# Designing a minibinder against a Sphingomonas glyoxalase

The binder covers a stretch of β-strands, with adjoining loops and the edge of a helix, on a glyoxalase from Sphingomonas sp. Leaf22. This surface mixes exposed aromatic side chains with charged ones, and the binder is a helical protein of 94 residues. All structures and binding outcomes here come from computation, and none has been measured.

Target sequence: MLSHVTVGVNDVEQARRFYGPILDVLGLKPRFADAAWAGWQPPAGDRPLFIVTRPFDGGEAAVGNGQMIALLADKRATVDRCHALAMQLGGTDAGQPGVRPHYHPDYYGAYFRDPDGNKLCVCCHLPE

Starting binder sequence: GRELSLEEATALMRRIIERMRDAFYRRGISVSRFTSAELVQLAFGFARTEEERRLLRRLARSAEERSLFKDMFEIKMQQAMAHPPAYRARLAAQ

Modelled complex:
């Protein structure tokens, strides 16, 4: 079980404008937020926390090669909505919503990058 | 006053936590040895403003908020422990 994940960002307020609406659609709630970092909790329970933060050393946020955080959605329409919001809120497309048969027949996923280039996925594993 | 926004409460907690983090780091003290209630009690010794003391009194009355305070403190300690050169430089600049 994950305790929390952290995503490095250069501007926390910009990151909150990007992630806030997307995480709200997924049912996460803000737990803490200021100029240095912000955290969201799941709809039930305390963990895992999704955290955006300025890098500890004060440098620019850097994206790790091969890093991606995938968030679960309960239906395909939620995947579509999260990707559309990401496009509207300053993200970039990294894979339009769709079935990915190489994973399994019911997998439906979308991929995008946040304004700092961090790669995200929203996906649903349930049949429709 | 007692109607602090999320951003105001977060910033106050973070300022108190950063002072406590520095003290714990210098003394080699682990956050995990303390309950959230004990940490909030200790935090009163690190408050520098009435606004911070008011926040701590609010935390003392709420198990959920005390738990948040401990979680934030643990994460801040983990960040410092993961970046020793950068953190040591920050402490030296104080």

In the starting model, binder helix 1 lies against the target's Arg16 and the segment from Phe32 to Ala36. Helix 4 crosses the target's Arg31, Phe32, Trp37 and Arg47, and its far end joins helix 5 around the target's Phe56. Each step mutates the best design so far and is compared with it. Mutated positions always belong to the binder.

Step 1. As far as binding the target goes, the pairing of Arg14→Ile and Glu64→Gln is predicted to be detrimental. In helix 1, Arg14 forms a salt bridge with the target's Asp34, whereas isoleucine rests against the target's Trp37. Gln64 in helix 4 gains hydrogen bonds to the target backbone at Pro42 and Gly45, but binder Asp71 loses its salt bridge to the target's Arg31. The lost charge pairs may outweigh the gains, and the starting design stays.

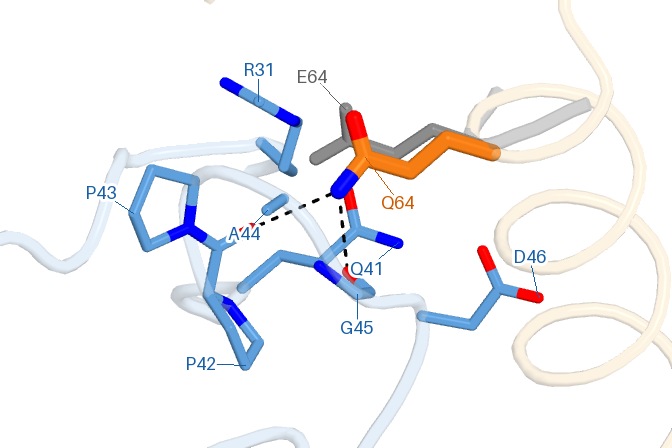
Glu64→Gln near the target's Arg31, Gln41, Pro42 and Gly45, with the old binder overlaid on the new pose, the old side chain gray, the new one orange and target residues blue. Each close-up shows one of several predicted models, with close polar atoms joined by dashes; the text counts only contacts that most of the models share.

Step 2. With Arg21→Asp and Glu74→Tyr in place, predicted binding is far weaker than for the starting design. Arg21 in helix 1 only grazes the target's Phe56, as Glu74 in helix 4 does the target's Arg47, and neither replacement makes a lasting contact. Such marginal contacts do not explain so large a drop.

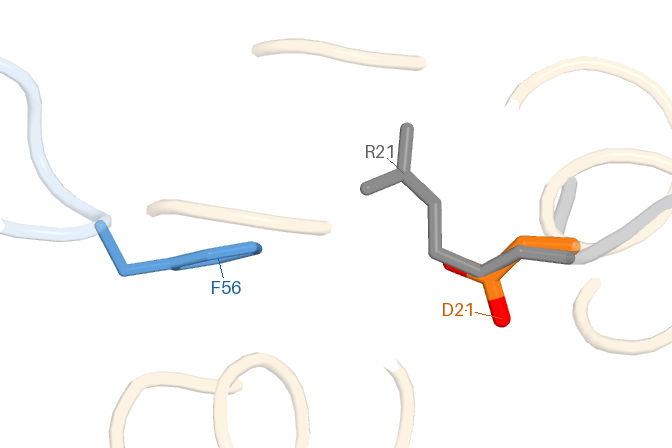
Arg21→Asp, shown with the target's Phe56.

Step 3. For Leu6→Phe, the computed verdict is weakened binding. Leucine in helix 1 sits against the target's Phe32, while the larger ring spreads from the target's Pro30 to Ala33. Binder Thr10 meanwhile stops packing against the target's Ala33 and Asp34, which suggests that the extra bulk unsettles the helix. The mutation is dropped.

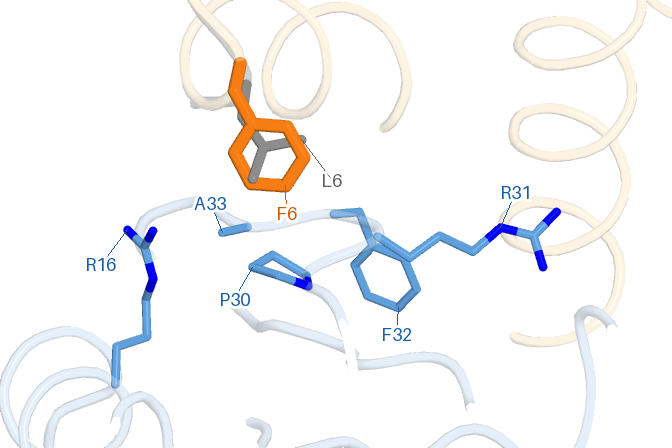
Leu6→Phe beside the target's Arg16 and Pro30 to Ala33.

Step 4. Together, Lys76→Leu and His83→Asn are predicted to benefit binding. Position 76 in helix 4 still meets the target's Trp37, and position 83, in the following loop, still meets the target's Phe56. Binder Arg14 also shifts from the target's Ala36 onto Trp37. Leucine plausibly gives the indole ring a better nonpolar partner than charged lysine does, although the two mutations cannot be separated. Both are carried forward.

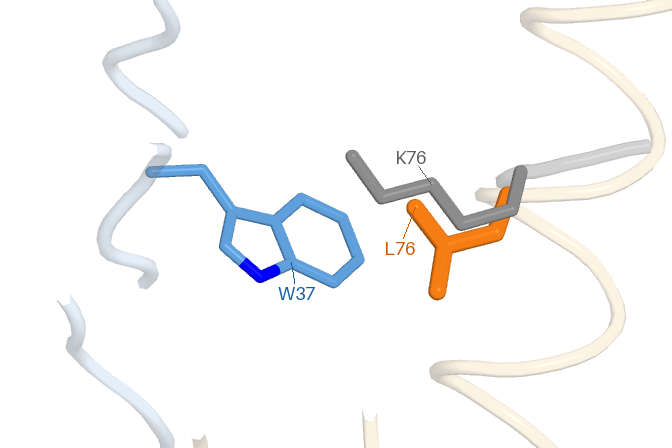
Lys76→Leu next to the target's Trp37.

Step 5. With Leu76→Tyr in place, modelled binding is much weaker than for the best design so far. Leucine lies against the target's Trp37, but the tyrosine variant cannot be placed reliably on the target. A long, rigid ring with a polar tip is probably too much for this space, and leucine stays.

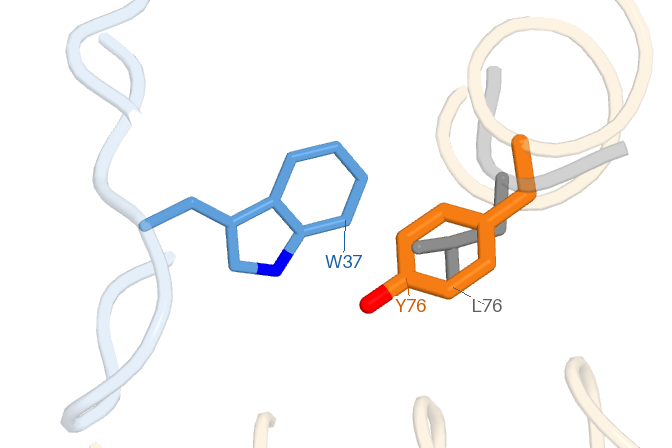
Leu76→Tyr, shown with the target's Trp37.

Step 6. The prediction for Leu68→Asp is a severe loss of binding. Leu68 in helix 4 nestles against the target's Arg31 and Phe32, and without it no dependable binding mode emerges. Although a nearby arginine might seem to invite a carboxylate, the site apparently needs a nonpolar group, and burying a charge beside an aromatic ring is costly.

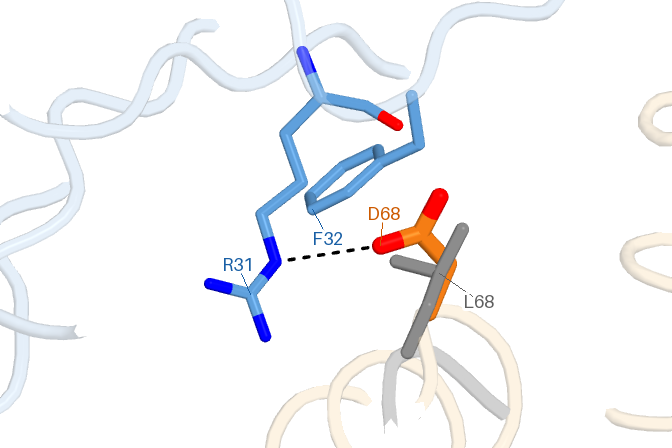
Leu68→Asp by the target's Arg31 and Phe32.

Step 7. In binding terms, the combination of Thr10→Val, Asp71→Lys and Leu76→Phe is predicted to be highly detrimental. The complex becomes uncertain, so only the old contacts can guide interpretation. Valine lacks the hydroxyl with which Thr10 can bond to the target's Ala33 backbone. Lysine puts a positive charge where Asp71 pairs with the target's Arg31 and Arg47, and phenylalanine may crowd the target's Trp37. Any of these could be responsible.

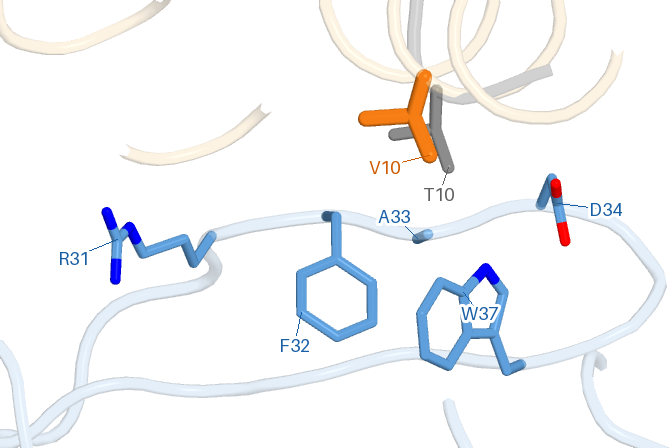
Thr10→Val near the target's Arg31 to Asp34 and Trp37, with the variant overlaid on the earlier design's pose.

Step 8. With Glu7→Ile, Gln79→His and Ala86→Leu in place, binding is expected to be far weaker. Position 7 in helix 1 trades a salt bridge with the target's Arg16 for contact with the target's Phe32, while binder Leu6 and Thr10 lose packing. His79 in helix 4 stays on the target's Phe56. Leu86 in helix 5 keeps alanine's contact with the target's Asp57 but leaves Phe56, perhaps because it is too long. No single cause is isolated.

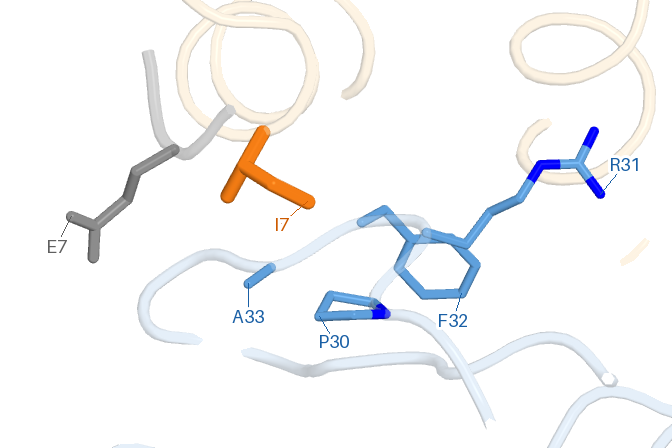
Glu7→Ile beside the target's Pro30 to Ala33, with the old binder overlaid on the new pose.

Step 9. For Glu7→Leu with Met72→Leu, the calculation indicates greatly weakened binding. Leu7 gives up the salt bridge to the target's Arg16 and touches the target's Ala33. Leu72 in helix 4 retains methionine's partners, the target's Phe32 and Trp37, while binder Ala80 slips off the target's Phe56. Branched leucine may fit between the rings less well than flexible methionine, but the contacts leave the cause open.

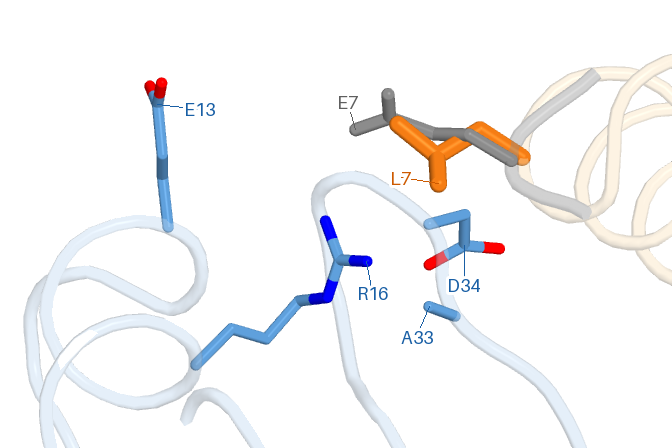
Glu7→Leu among the target's Glu13, Arg16, Ala33 and Asp34.

Step 10. Where binding is concerned, Thr10→Tyr with Arg90→Met is predicted to be very damaging. Tyrosine hydrogen-bonds to the target backbone at Arg31 instead of Ala33 and loses the target's Asp34, and binder Leu6 leaves the target's Phe32. In helix 5, Arg90 both lies against the target's Phe56 and bonds to its backbone, whereas methionine hardly reaches it. Both ends of the interface are disturbed, and either could account for the loss.

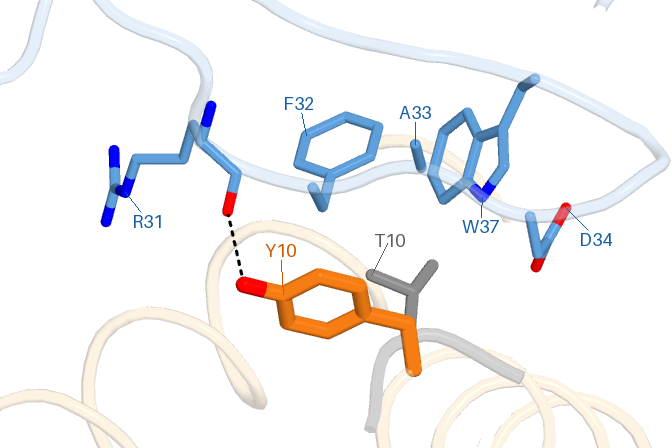
Thr10→Tyr, shown with the target's Arg31 to Asp34 and Trp37.

Step 11. With Glu7→Ile, Ala86→Val and Tyr87→Met in place, predicted binding is about the same as for the best design so far. Ile7 exchanges the salt bridge to the target's Arg16 for packing along the target's Pro30 to Ala33, again at the expense of binder Leu6 and Thr10. Val86 and Met87 in helix 5 both keep contact with the target's Phe56. Isoleucine at position 7 thus seems tolerable, pointing suspicion in step 8 toward His79 or Leu86. The set is not adopted.

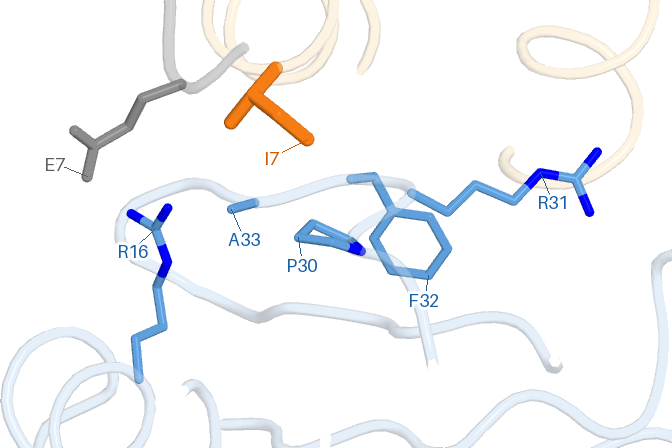
Glu7→Ile near the target's Arg16 and Pro30 to Ala33, with the old binder overlaid on the new pose.

Step 12. For Leu68→Val, the computed result is improved binding. Valine keeps leucine's contacts with the target's Arg31 and Phe32. In addition, binder Ser67 now hydrogen-bonds to that arginine, and binder Leu6 reaches the target's Ala33. A shorter side chain that remains nonpolar, unlike the aspartate of step 6, probably lets the helices settle closer. Val68 is carried forward.

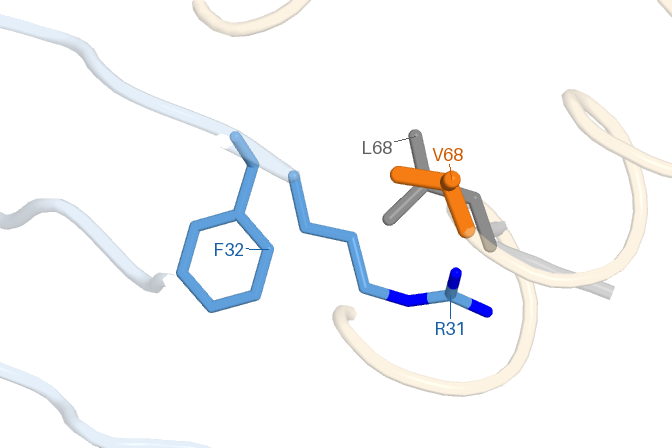
Leu68→Val by the target's Arg31 and Phe32.

Step 13. As regards binding, Met72→His, Glu74→Asp and Ala86→Gly are jointly predicted to be strongly detrimental. No trustworthy complex is obtained. Histidine puts a rigid polar ring where methionine meets the target's Phe32 and Trp37. Aspartate may be too short for the salt bridge that Glu74 by now makes with the target's Arg47. Glycine removes the methyl group facing the target's Phe56 and Asp57 and tends to loosen helices. Their shares of the loss are unknown.

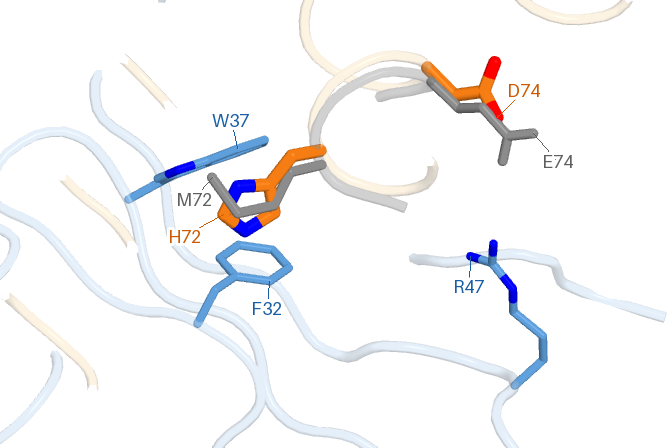
Met72→His and Glu74→Asp with the target's Phe32, Trp37 and Arg47.

Step 14. With Met72→Gln in place, modelled binding is essentially level with the best design so far. Glutamine, similarly long and flexible, still lies against the target's Phe32 and Trp37 and adds a hydrogen bond to the latter, while binder Ile75 loses the target's Ile51. Given the earlier leucine and histidine variants, shape may matter more here than polarity. Methionine is retained.

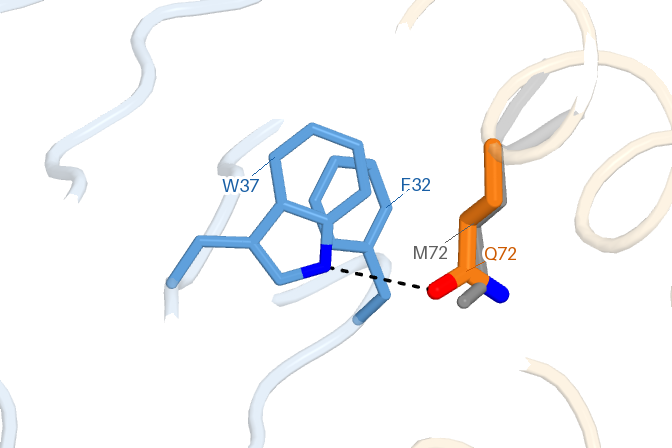
Met72→Gln beside the target's Phe32 and Trp37.

Step 15. The forecast for Arg14→Gln, Val68→Ile and Leu76→Phe is sharply weakened binding. The variant has no well-defined position on the target. Glutamine cannot keep Arg14's salt bridge to the target's Asp34, and isoleucine restores bulk beside the target's Arg31 and Phe32. Phenylalanine again sets a ring against the target's Trp37, echoing steps 5 and 7, although it is never tested alone.

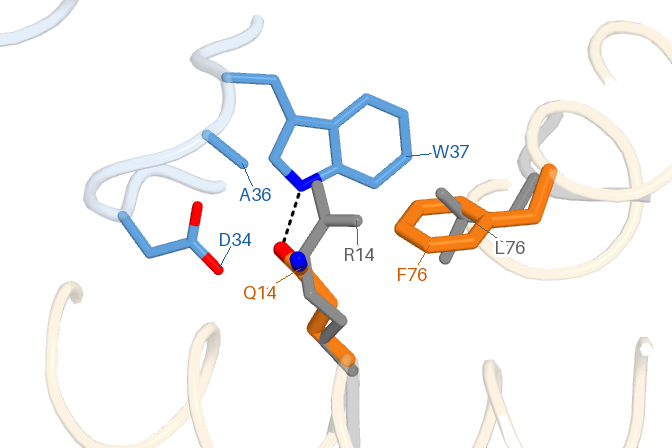
Arg14→Gln and Leu76→Phe near the target's Asp34, Ala36 and Trp37.

Step 16. For binding to the target, Ala43→Gly, Pro84→Leu and Ala86→Val are together predicted to be beneficial. Binder positions 43, in helix 2, and 84, in helix 5, make no persistent target contact before or after. Val86 keeps alanine's partners, the target's Phe56 and Asp57, and may fill that space more fully. Valine is also present in the neutral step 11, however, so the contacts do not settle the source of the gain. All three are carried forward.

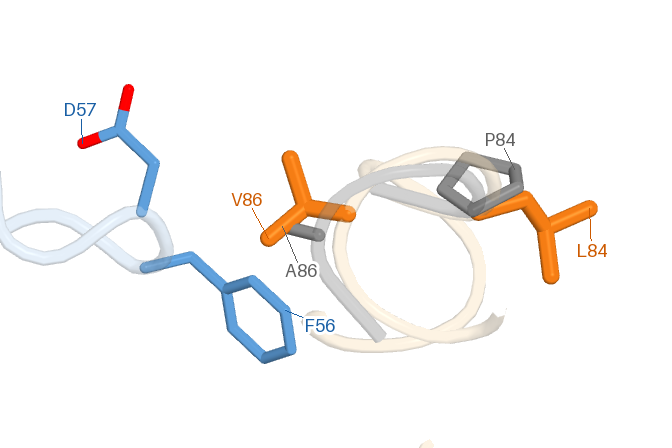
Ala86→Val and Pro84→Leu, shown with the target's Phe56 and Asp57.

Step 17. With Thr10→Asn, Val68→Asp and Gln79→Trp in place, predicted binding is far weaker, and no convincing complex forms. Asparagine alters the fit that threonine has along the target's Phe32 to Asp34, and tryptophan is much bulkier than the glutamine beside the target's Phe56. Aspartate at position 68, facing the target's Arg31 and Phe32, is very harmful alone in step 6 and may suffice to explain this result.

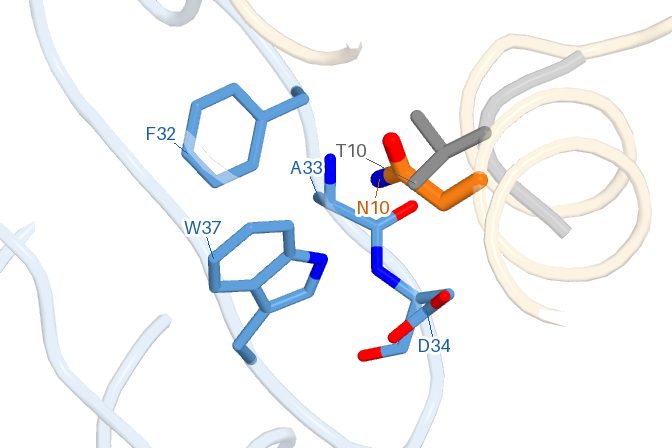
Thr10→Asn near the target's Phe32 to Asp34 and Trp37, with the variant overlaid on the earlier design's pose.

The best design overall is that of step 16, which carries Ala43→Gly, Leu68→Val, Lys76→Leu, His83→Asn, Pro84→Leu and Ala86→Val. It is predicted to bind far better than the starting design, and its interface is modelled with confidence.

Final binder sequence: GRELSLEEATALMRRIIERMRDAFYRRGISVSRFTSAELVQLGFGFARTEEERRLLRRLARSAEERSVFKDMFEILMQQAMANLPVYRARLAAQ

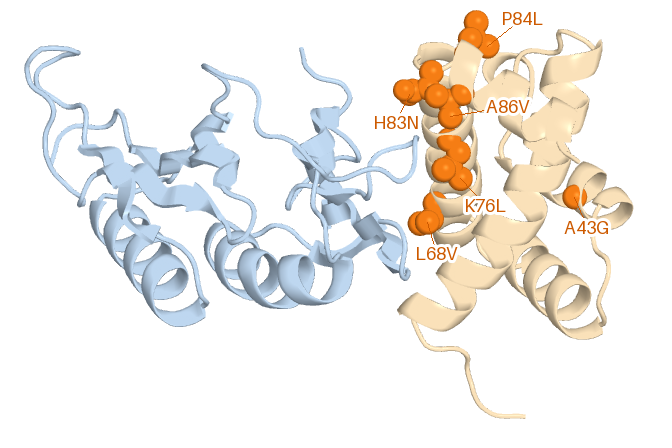
The whole final complex, with the target pale blue, the binder pale orange and side chains that differ from the start as orange spheres.

The predictions favor a binder that covers the target's Phe32, Trp37 and Phe56 with side chains of modest size. Binder position 68 does best with small, nonpolar valine, and position 6 prefers leucine to phenylalanine. Position 72 accepts a flexible, unbranched methionine or glutamine, while Ile75 and Leu76 cover the target's Trp37. Around the target's Phe56, the favored design places Gln79, Ala80, Asn83, Val86 and Tyr87.

The predictions also favor keeping the polar contacts around these rings, although the evidence comes from combined mutations. Binder Arg14 pairs with the target's Asp34, Asp71 with the target's Arg31 and Arg47, and Glu74 with that same Arg47. Binder Thr10 and Arg90 hydrogen-bond to the target backbone, whereas the salt bridge from Glu7 to the target's Arg16 appears replaceable. The clearest things to avoid are aspartate at position 68, an aromatic ring at position 76, and added bulk that gains contacts for one residue while displacing its neighbors.